An antibody Fv against a helix-turn-helix DNA binding protein

We start with an antibody Fv that sits against a helix-turn-helix DNA binding protein, its heavy-chain CDR3 reaching across the target's helices to a neighbouring strand. Residues are numbered sequentially along each chain, not by an antibody scheme.

Here is the target: MSDNEEHAERRPRWATKAEAAQHLGVHPNTVTRWANDGRITTYHFGPRLIRFDLNEIDAMGTAAAVRRS

And here is the starting design: VH: QVQLQQSGPRLVRPSQTLSLTCAISGDSISNTEYMWSWIRQSPSRGLEWLGRTSYYGRWYNDYAVSVKSRITVNPDTSRNQFTLQLNSVTPEDTALYYCARVKDNEDSLFGQYFDYWGQGTLVTVSS VL: QSALTQPASVSGSPGQSITISCTGTSSNFGSSYSVNWYQQHPDKAPKVLLYEVNRRASGVSSRFSGSKSGNTASLTISGLQAEDQADYHCSSVTSSGLHVFGGGTKLTVL

Computed backbone of the complex, before any changes:
């Protein structure tokens, strides 16, 4: 991997539950269910602050071929 | 300010369909931040969540297991309201029925609560 | 049967503090679960008091506070007033998005 692309792809893209839901094209309740099932990682920044990493989510999904030209 | 106004018949015969309406003012039923639920209350069961409808790119419905085979919650965007339909009712469905708005906190997995409630409709199921 | 257990009744005198408990199991109310509290006066709809254990809803007095440790949550009302006489319900949300309620607690102000 090149150093530049490696750093860009590995850096987190933090999202709220609602932003993750919008990114995935699902309801926020689905994000909660997938997080609780261990399908996606919940990141805790404090006792009352969670975030999701959109780059991690993208790595798990199928290709977004339209967005890659 | 958000208000939920309920309407519907107060007496339903066994085996018929219970149908209630909740009209929303001060907010849109298609606002993606909120969900819209029905809850009932009886002396024997206390408060019991029945189901909800919500808009997030499309309409989603979720129902309590106990009533899943008999319940439908329908949004009506043109009238800014949602309905409860409960089929094949028995006297055990006699209860005080509430509609309520669900607010969800984005910073929590389990941050949902009912922040506005309708006035309640007592429905009696009897011959 | 309610998924969460509350005492059927509690009482207190004006000016005192009282606590209402809400208990579940480790599988339905353990440390990763939250609690909401609703106040219901006679012939009225419930009104949210607290959400996410201890966050007060808009307009709710700081006399209402909450905590949760292990499988037990507590609602505390300090400086008890006559208008606090009501039913109090705890509630939680499962991982599948279902809502569950306690059986309710009737608070009597003596």
């Amino acid at each position: 991997m090149s150093d530049n692309e490696e750093h860009a792809e590995r850096r987190p893209r933090w999202a709220t539950k609602a932003e993750a839901a919008q990114h995935l094209g699902v309801h926020p309740n689905t994000v909660t269910r997938w997080a609780n099932d261990g399908r996606i990682t919940t990141y805790h920044f404090g006792p009352r602050l969670i975030r999701f990493d959109l780059n991690e989510i993208d790595a798990m999904g199928t290709a977004a071929a339209v967005r890659r030209s | 300010q958000v208000q939920l106004q309920q309407s519907g018949p107060r007496l339903v015969r066994p085996s018929q369909t219970l149908s209630l309406t909740c009209a929303i003012s001060g907010d849109s039923i298609s606002n993606t931040e909120y969900m819209w639920s029905w809850i009932r209350q009886s002396p024997s069961r206390g408060l019991e969540w029945l189901g909800r409808t919500s808009y997030y790119g499309r309409w989603y419905n979720d129902y309590a297991v106990s009533v899943k085979s008999r319940i439908t919650v329908n949004p009506d965007t043109s009238r800014n309201q949602f309905t409860l339909q409960l089929n094949s009712v028995t006297p055990e469905d006699t209860a005080l029925y509430y509609c309520a708005r669900v607010k969800d906190n984005e910073d929590s997995l389990f941050g949902q609560y009912f922040d506005y409630w309708g006035q309640g409709t007592l429905v009696t199921v009897s011959s | 049967q309610s998924a969460l257990t509350q005492p059927a009744s509690v009482s207190g005198s004006p000016g005192q503090s009282i606590t209402i408990s809400c208990t579940g199991t480790s599988s339905n109310f353990g440390s990763s679960y939250s609690v909401n509290w609703y106040q219901q006066h006679p012939d009225k709809a419930p009104k949210v008091l607290l959400y996410e254990v201890n966050r007060r809803a808009s307009g709710v007095s700081s006399r209402f506070s909450g905590s949760k440790s292990g499988n037990t949550a507590s609602l505390t009302i300090s400086g008890l007033q006559a208008e606090d006489q009501a039913d109090y319900h705890c509630s939680s949300v499962t991982s599948s998005g279902l809502h569950v309620f306690g059986g309710g607690t009737k608070l009597t102000v003596l």

In that CDR3, heavy-chain D104 and D107 form salt bridges with target K17 and R51, respectively, while heavy-chain L109 and F110 rest against target T32. To one side, the heavy-chain CDR2 covers the area around target H27. To the other, the light-chain CDR2 meets target R48. All the structures and binding changes here are computed by a predictive model, not measured.

Our first design combines heavy-chain Y56R and Q112R, and it is predicted to bind far more weakly than the start. The CDR2 tyrosine hydrogen-bonds to the backbone of target A18 and lies against A21, Q22, H27 and P28, while the CDR3 glutamine hydrogen-bonds to target N29. With both arginines in, the model cannot place the antibody reliably, and we cannot say which is responsible. The start remains the parent, meaning the best design so far, on which the next is built.

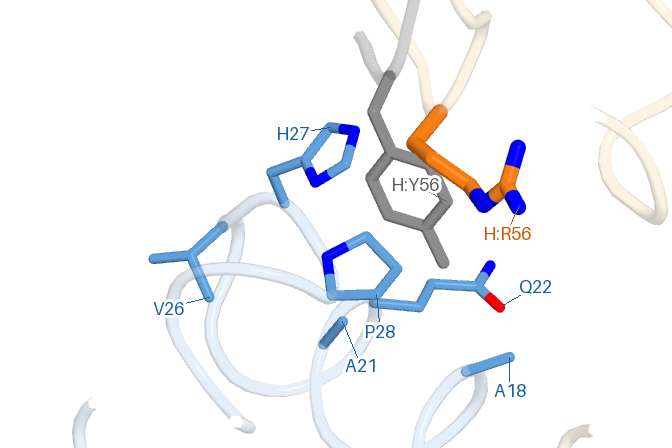
Heavy-chain Y56R beside target A18, H27 and P28, with the old side chain gray, the new one orange and target residues blue. These views use one predicted model apiece and draw its polar contacts as dashes; the discussion ignores those that don't recur across predictions.

With heavy-chain D104W, the modelled interaction gets much weaker. The parent's aspartate pairs with target K17, and the variant has no dependable pose to inspect. A large neutral ring cannot make that salt bridge, so lost charge pairing is a likely cause, though bulk may also matter.

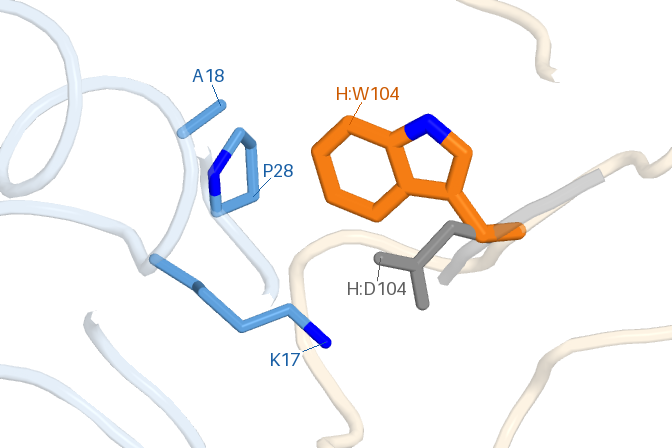
Heavy-chain D104W, laid onto the parent's pose, near target K17, A18 and P28.

Now take heavy-chain L109A together with light-chain N54S. Predicted affinity is lower. In the parent, the leucine nestles among target T32, A35 and I50, and the asparagine hydrogen-bonds to target R48. Shorter side chains could fall short of either site, but the new binding geometry is uncertain and the effects cannot be separated.

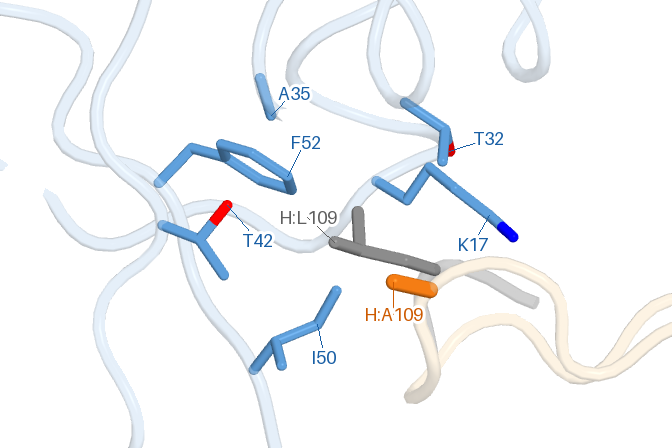
Heavy-chain L109A among target T32, A35 and I50.

Pairing heavy-chain Y56I with heavy-chain S108N makes the modelled interaction far weaker. This design trades the flat ring beside target H27 and P28 for a branched side chain, and alters a CDR3 residue whose backbone hydrogen-bonds to target K17. No convincing complex emerges, so either replacement, or both, could be at fault.

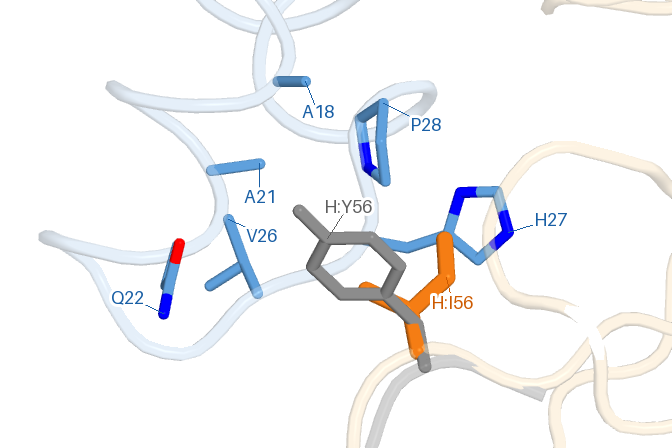
Heavy-chain Y56I, superimposed on the parent's pose, with target A21, Q22, H27 and P28.

What about heavy-chain Y56L alone? It is predicted to bind more weakly. Leucine is hydrophobic, but it has neither tyrosine's flat face nor a polar tip to offer the backbone of target A18. That could explain the loss, although the model leaves the new contacts unresolved.

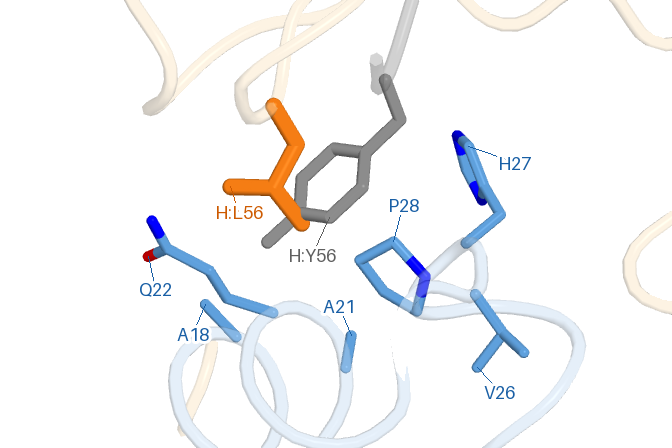
Heavy-chain Y56L near target A18, A21, H27 and P28.

With heavy-chain Y56K, predicted affinity is higher. Lysine stays against target H27 and P28 but gives up the tyrosine's contacts with target A18, A21 and Q22. Elsewhere, heavy-chain L109 picks up target T42, and heavy-chain E106 stops leaning on target T16. A long, flexible chain with a polar end may fit here better than leucine, but the contacts do not explain its advantage over tyrosine. This design becomes the parent.

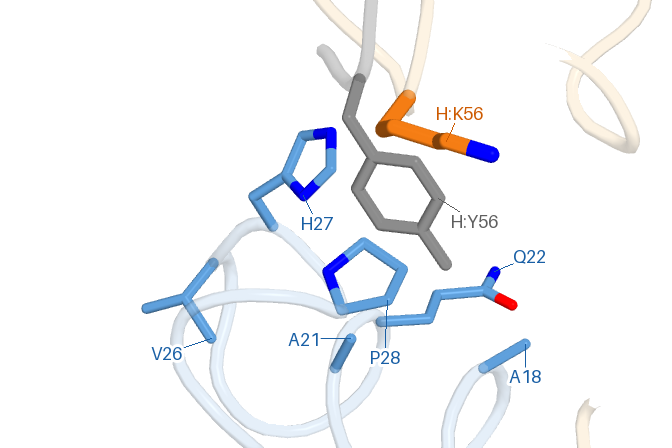
Heavy-chain Y56K alongside target A18, H27 and P28.

On that background, heavy-chain D107K and Q112N together give much lower predicted affinity. The parent's aspartate lies along the target's strand, touching L49, pairing backbone to backbone with I50 and forming a salt bridge with R51. Lysine would bring a positive charge toward that arginine, and the shorter asparagine might not reach target N29. Both are only inferences, since the replacements come together and the pose is unreliable.

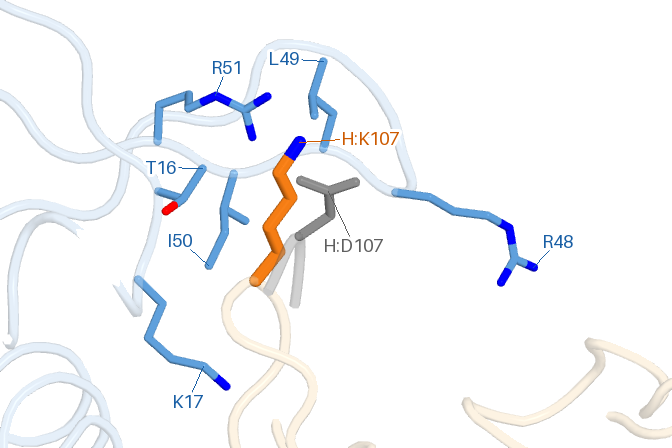
Heavy-chain D107K, laid onto the parent's pose, by target L49, I50 and R51.

Next is heavy-chain S108G, and the modelled interaction gets much weaker. Serine reaches target K17 through a backbone hydrogen bond, which glycine could in principle keep, yet the model settles on no clear binding arrangement. Perhaps glycine makes the loop too flexible to hold its contacting residues in place.

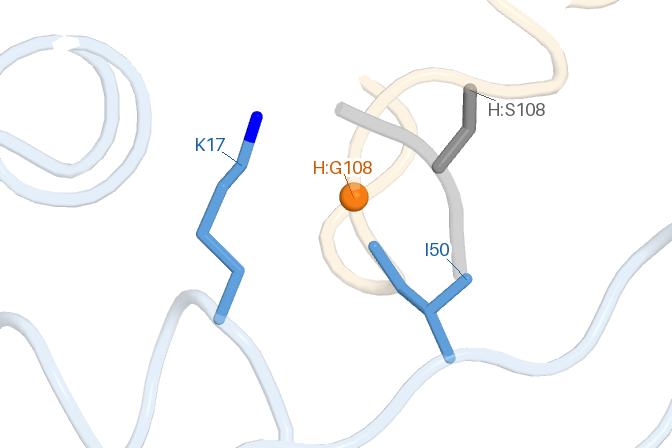
Heavy-chain S108G with target K17 and I50.

Light-chain E52D, in CDR2, is predicted to bind more weakly. The glutamate only grazes target R48, whereas the aspartate sits against it. Light-chain R55 exchanges its packing against that arginine for a hydrogen bond to its backbone, heavy-chain E106 regains target T16, and heavy-chain L109 leaves target T42. These trades offer no clear cause, but notice that closer contact at one position need not improve the whole interface.

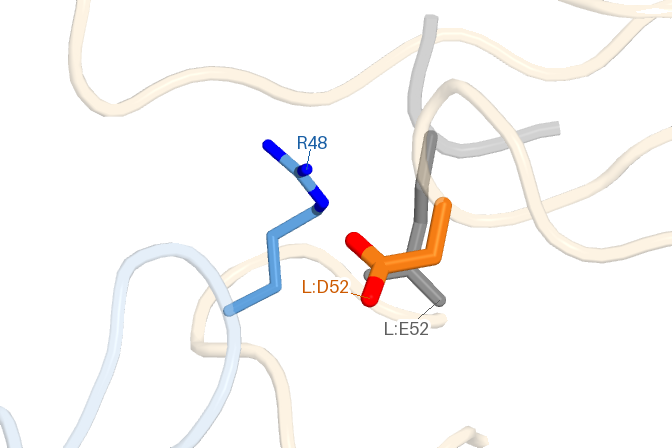
Light-chain E52D next to target R48.

Now we combine heavy-chain E106D with light-chain G97L, and the modelled interaction gets stronger. Where the glutamate simply rests on target A18, the aspartate tucks against target T16, K17 and A18, hydrogen-bonding to T16 and to the backbone of the other two. This is the beginning of a helix, where exposed backbone amides generally welcome a short acidic side chain.

Meanwhile, in the light-chain CDR3, a glycine that hardly reaches target N29 becomes a leucine covering target N29, T32 and R33. Heavy-chain framework residue D62 gains a salt bridge with target R33, although that arginine also comes near the positive heavy-chain R52. Light-chain Y33 meets target P47. In exchange, heavy-chain L109 loses target K17 and T42, and light-chain S95 loses target N36. This comparison cannot divide the credit, and both replacements pass into the new parent.

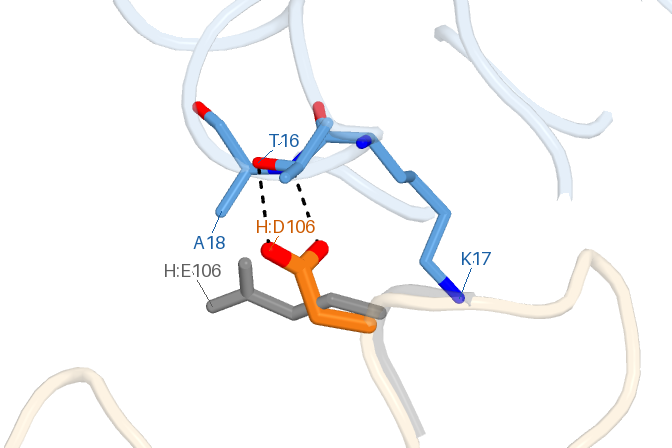
Heavy-chain E106D at target T16, K17 and A18.

Heavy-chain K56Y puts the tyrosine back, and this design is predicted to bind more tightly. The ring keeps the lysine's contacts with target H27 and P28, adds A21 and V26, and restores the hydrogen bond to the target's A18 backbone. That fuller fit plausibly helps. But remember that lysine was preferred before the other two replacements came in, so the choice here appears to depend on the rest of the interface. We carry the tyrosine forward.

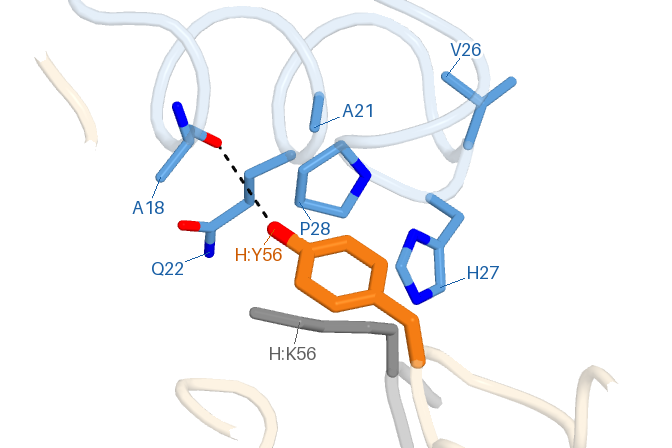
Heavy-chain K56Y among target A18, A21, V26, H27 and P28.

Light-chain L97G likewise restores a starting residue, and predicted affinity is far lower. Glycine makes no lasting contact where leucine covers target N29, T32 and R33. The salt bridge from heavy-chain D62 to target R33 also goes, as does the contact of light-chain Y33 with target R48, though heavy-chain L109 recovers its backbone hydrogen bond to target K17. Here the leucine's contribution is isolated. It probably both fills space against the helix and steadies nearby contacts, and the parent keeps it.

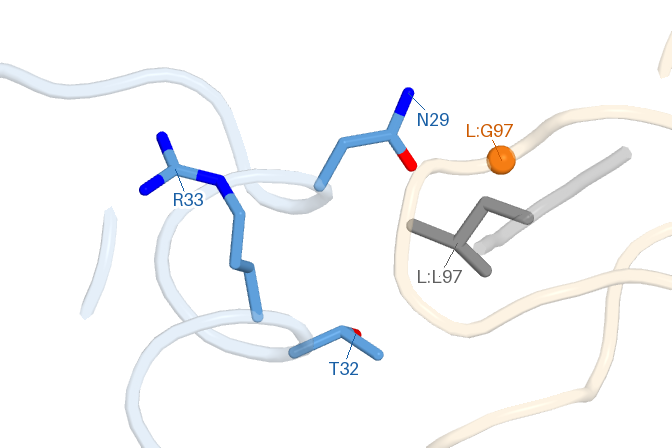
Light-chain L97G facing target N29, T32 and R33.

With heavy-chain D107N, predicted affinity is about the same. Asparagine still touches target L49 and pairs with the backbone of target I50, while a hydrogen bond to target R51 takes the place of the salt bridge. Heavy-chain D106 also gains a backbone-to-backbone bond with target K17. The charge seems dispensable when shape and hydrogen bonding are preserved. The parent stays as it is.

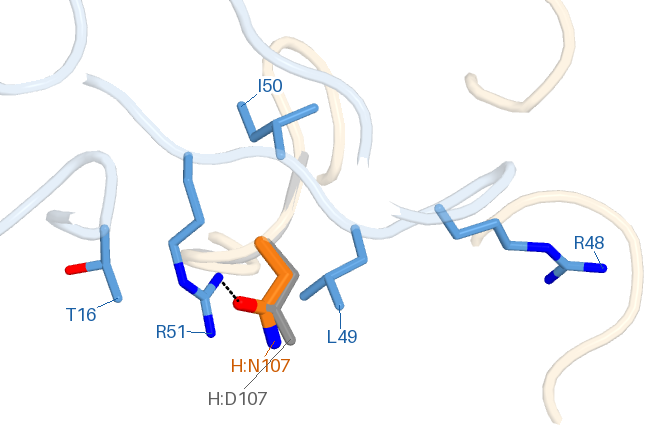
Heavy-chain D107N along target L49, I50 and R51.

Heavy-chain S108L leaves the modelled interaction essentially unchanged. The backbone hydrogen bond to target K17 survives, the leucine reaches target R48, and light-chain S95 gains a backbone hydrogen bond to target N36. Set beside the glycine result, this suggests that the position mainly supports the loop's shape, with little reward for extra bulk. Serine stays in the parent.

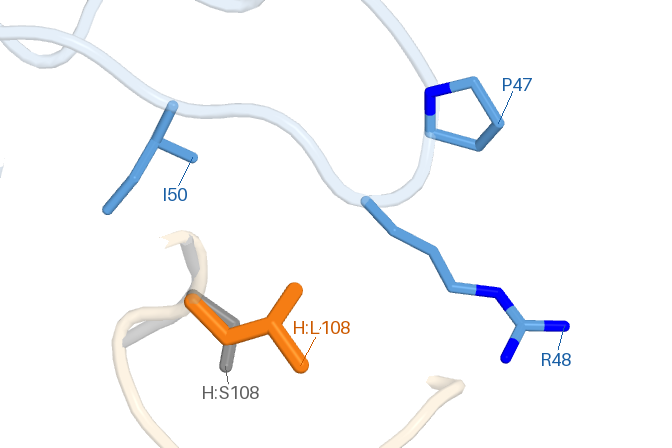
Heavy-chain S108L near target P47, R48 and I50.

A design with heavy-chain D107M and F110H is predicted to bind more weakly. Methionine merely lies against target R51, without the salt bridge, the L49 contact or the backbone pairing with I50. Histidine hydrogen-bonds to target N36, where phenylalanine rested on target T32. Among other shifts, heavy-chain Y56 loses its bond to the target's A18 backbone. Letting go of the strand is a plausible cost, but neither replacement is tested alone.

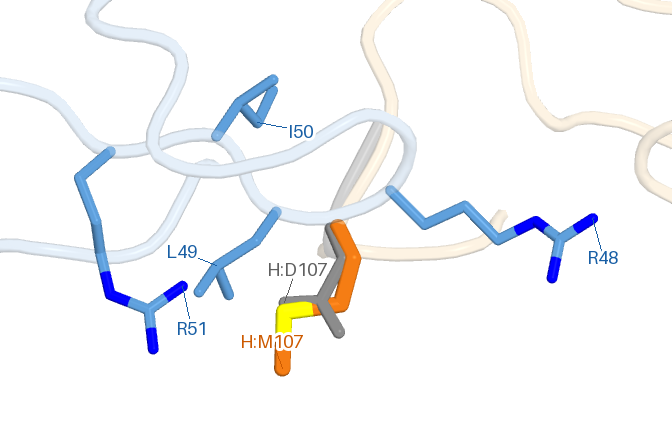
Heavy-chain D107M beside target L49, I50 and R51.

Heavy-chain D106N makes little difference to predicted affinity. The aspartate's hydrogen bonds to target T16 and the start of the helix give way to a backbone-to-backbone bond with target K17, and contact with target A18 remains. A short polar residue apparently serves here with or without a charge. The parent keeps its aspartate.

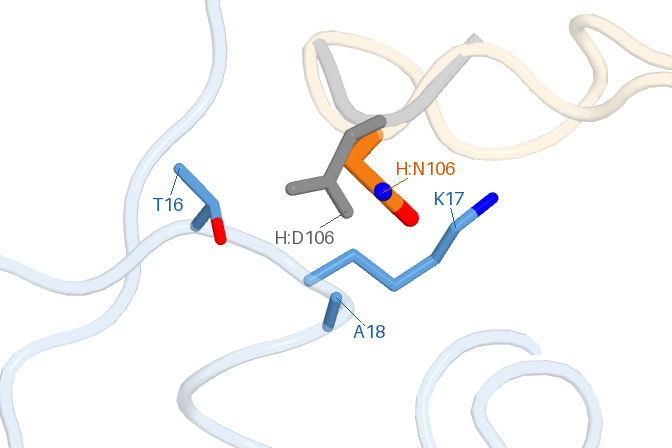
Heavy-chain D106N with target T16, K17 and A18.

The best design overall is therefore the one produced by heavy-chain K56Y. It differs from the start only by heavy-chain E106D and light-chain G97L, and it is predicted to bind far more tightly, with an interface the model places confidently.

Here is its sequence: VH: QVQLQQSGPRLVRPSQTLSLTCAISGDSISNTEYMWSWIRQSPSRGLEWLGRTSYYGRWYNDYAVSVKSRITVNPDTSRNQFTLQLNSVTPEDTALYYCARVKDNDDSLFGQYFDYWGQGTLVTVSS VL: QSALTQPASVSGSPGQSITISCTGTSSNFGSSYSVNWYQQHPDKAPKVLLYEVNRRASGVSSRFSGSKSGNTASLTISGLQAEDQADYHCSSVTSSLLHVFGGGTKLTVL

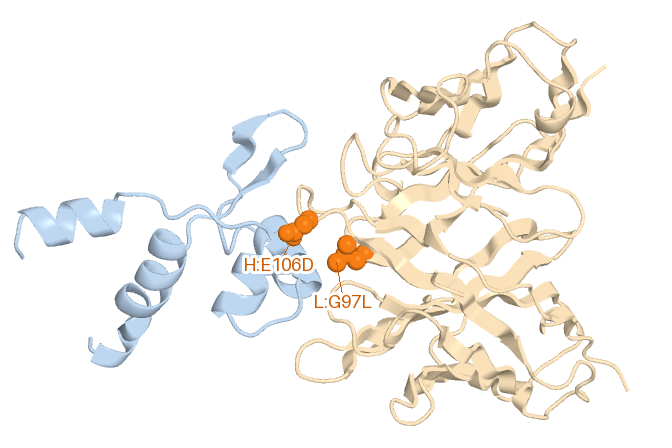
The whole final complex, with the target pale blue, the binder pale orange and the side chains that differ from the start as orange spheres.

So what does this target want from a binder? The predictions favor a hydrophobic side chain, here leucine, at light-chain 97 to cover the target helix at N29, T32 and R33. With that leucine and heavy-chain D106 present, they favor tyrosine over lysine at heavy-chain 56, lying against target H27 and P28 and reaching the A18 backbone.

In the heavy-chain CDR3, they favor an aspartate at 104 facing target K17, and short polar side chains at 106 and 107, against the start of the target's helix and the edge of its strand. Asparagine does about as well as aspartate at either one, tried singly. Heavy-chain 108 accepts serine or leucine. Heavy-chain L109, F110 and Q112 and light-chain N54 look worth keeping, though the evidence comes only from paired replacements.

The predictions argue against glycine at heavy-chain 108 or light-chain 97, tryptophan at heavy-chain 104 and leucine at heavy-chain 56. With less certainty, they also argue against long or positive side chains at heavy-chain 107, where the loop pairs with the target's strand.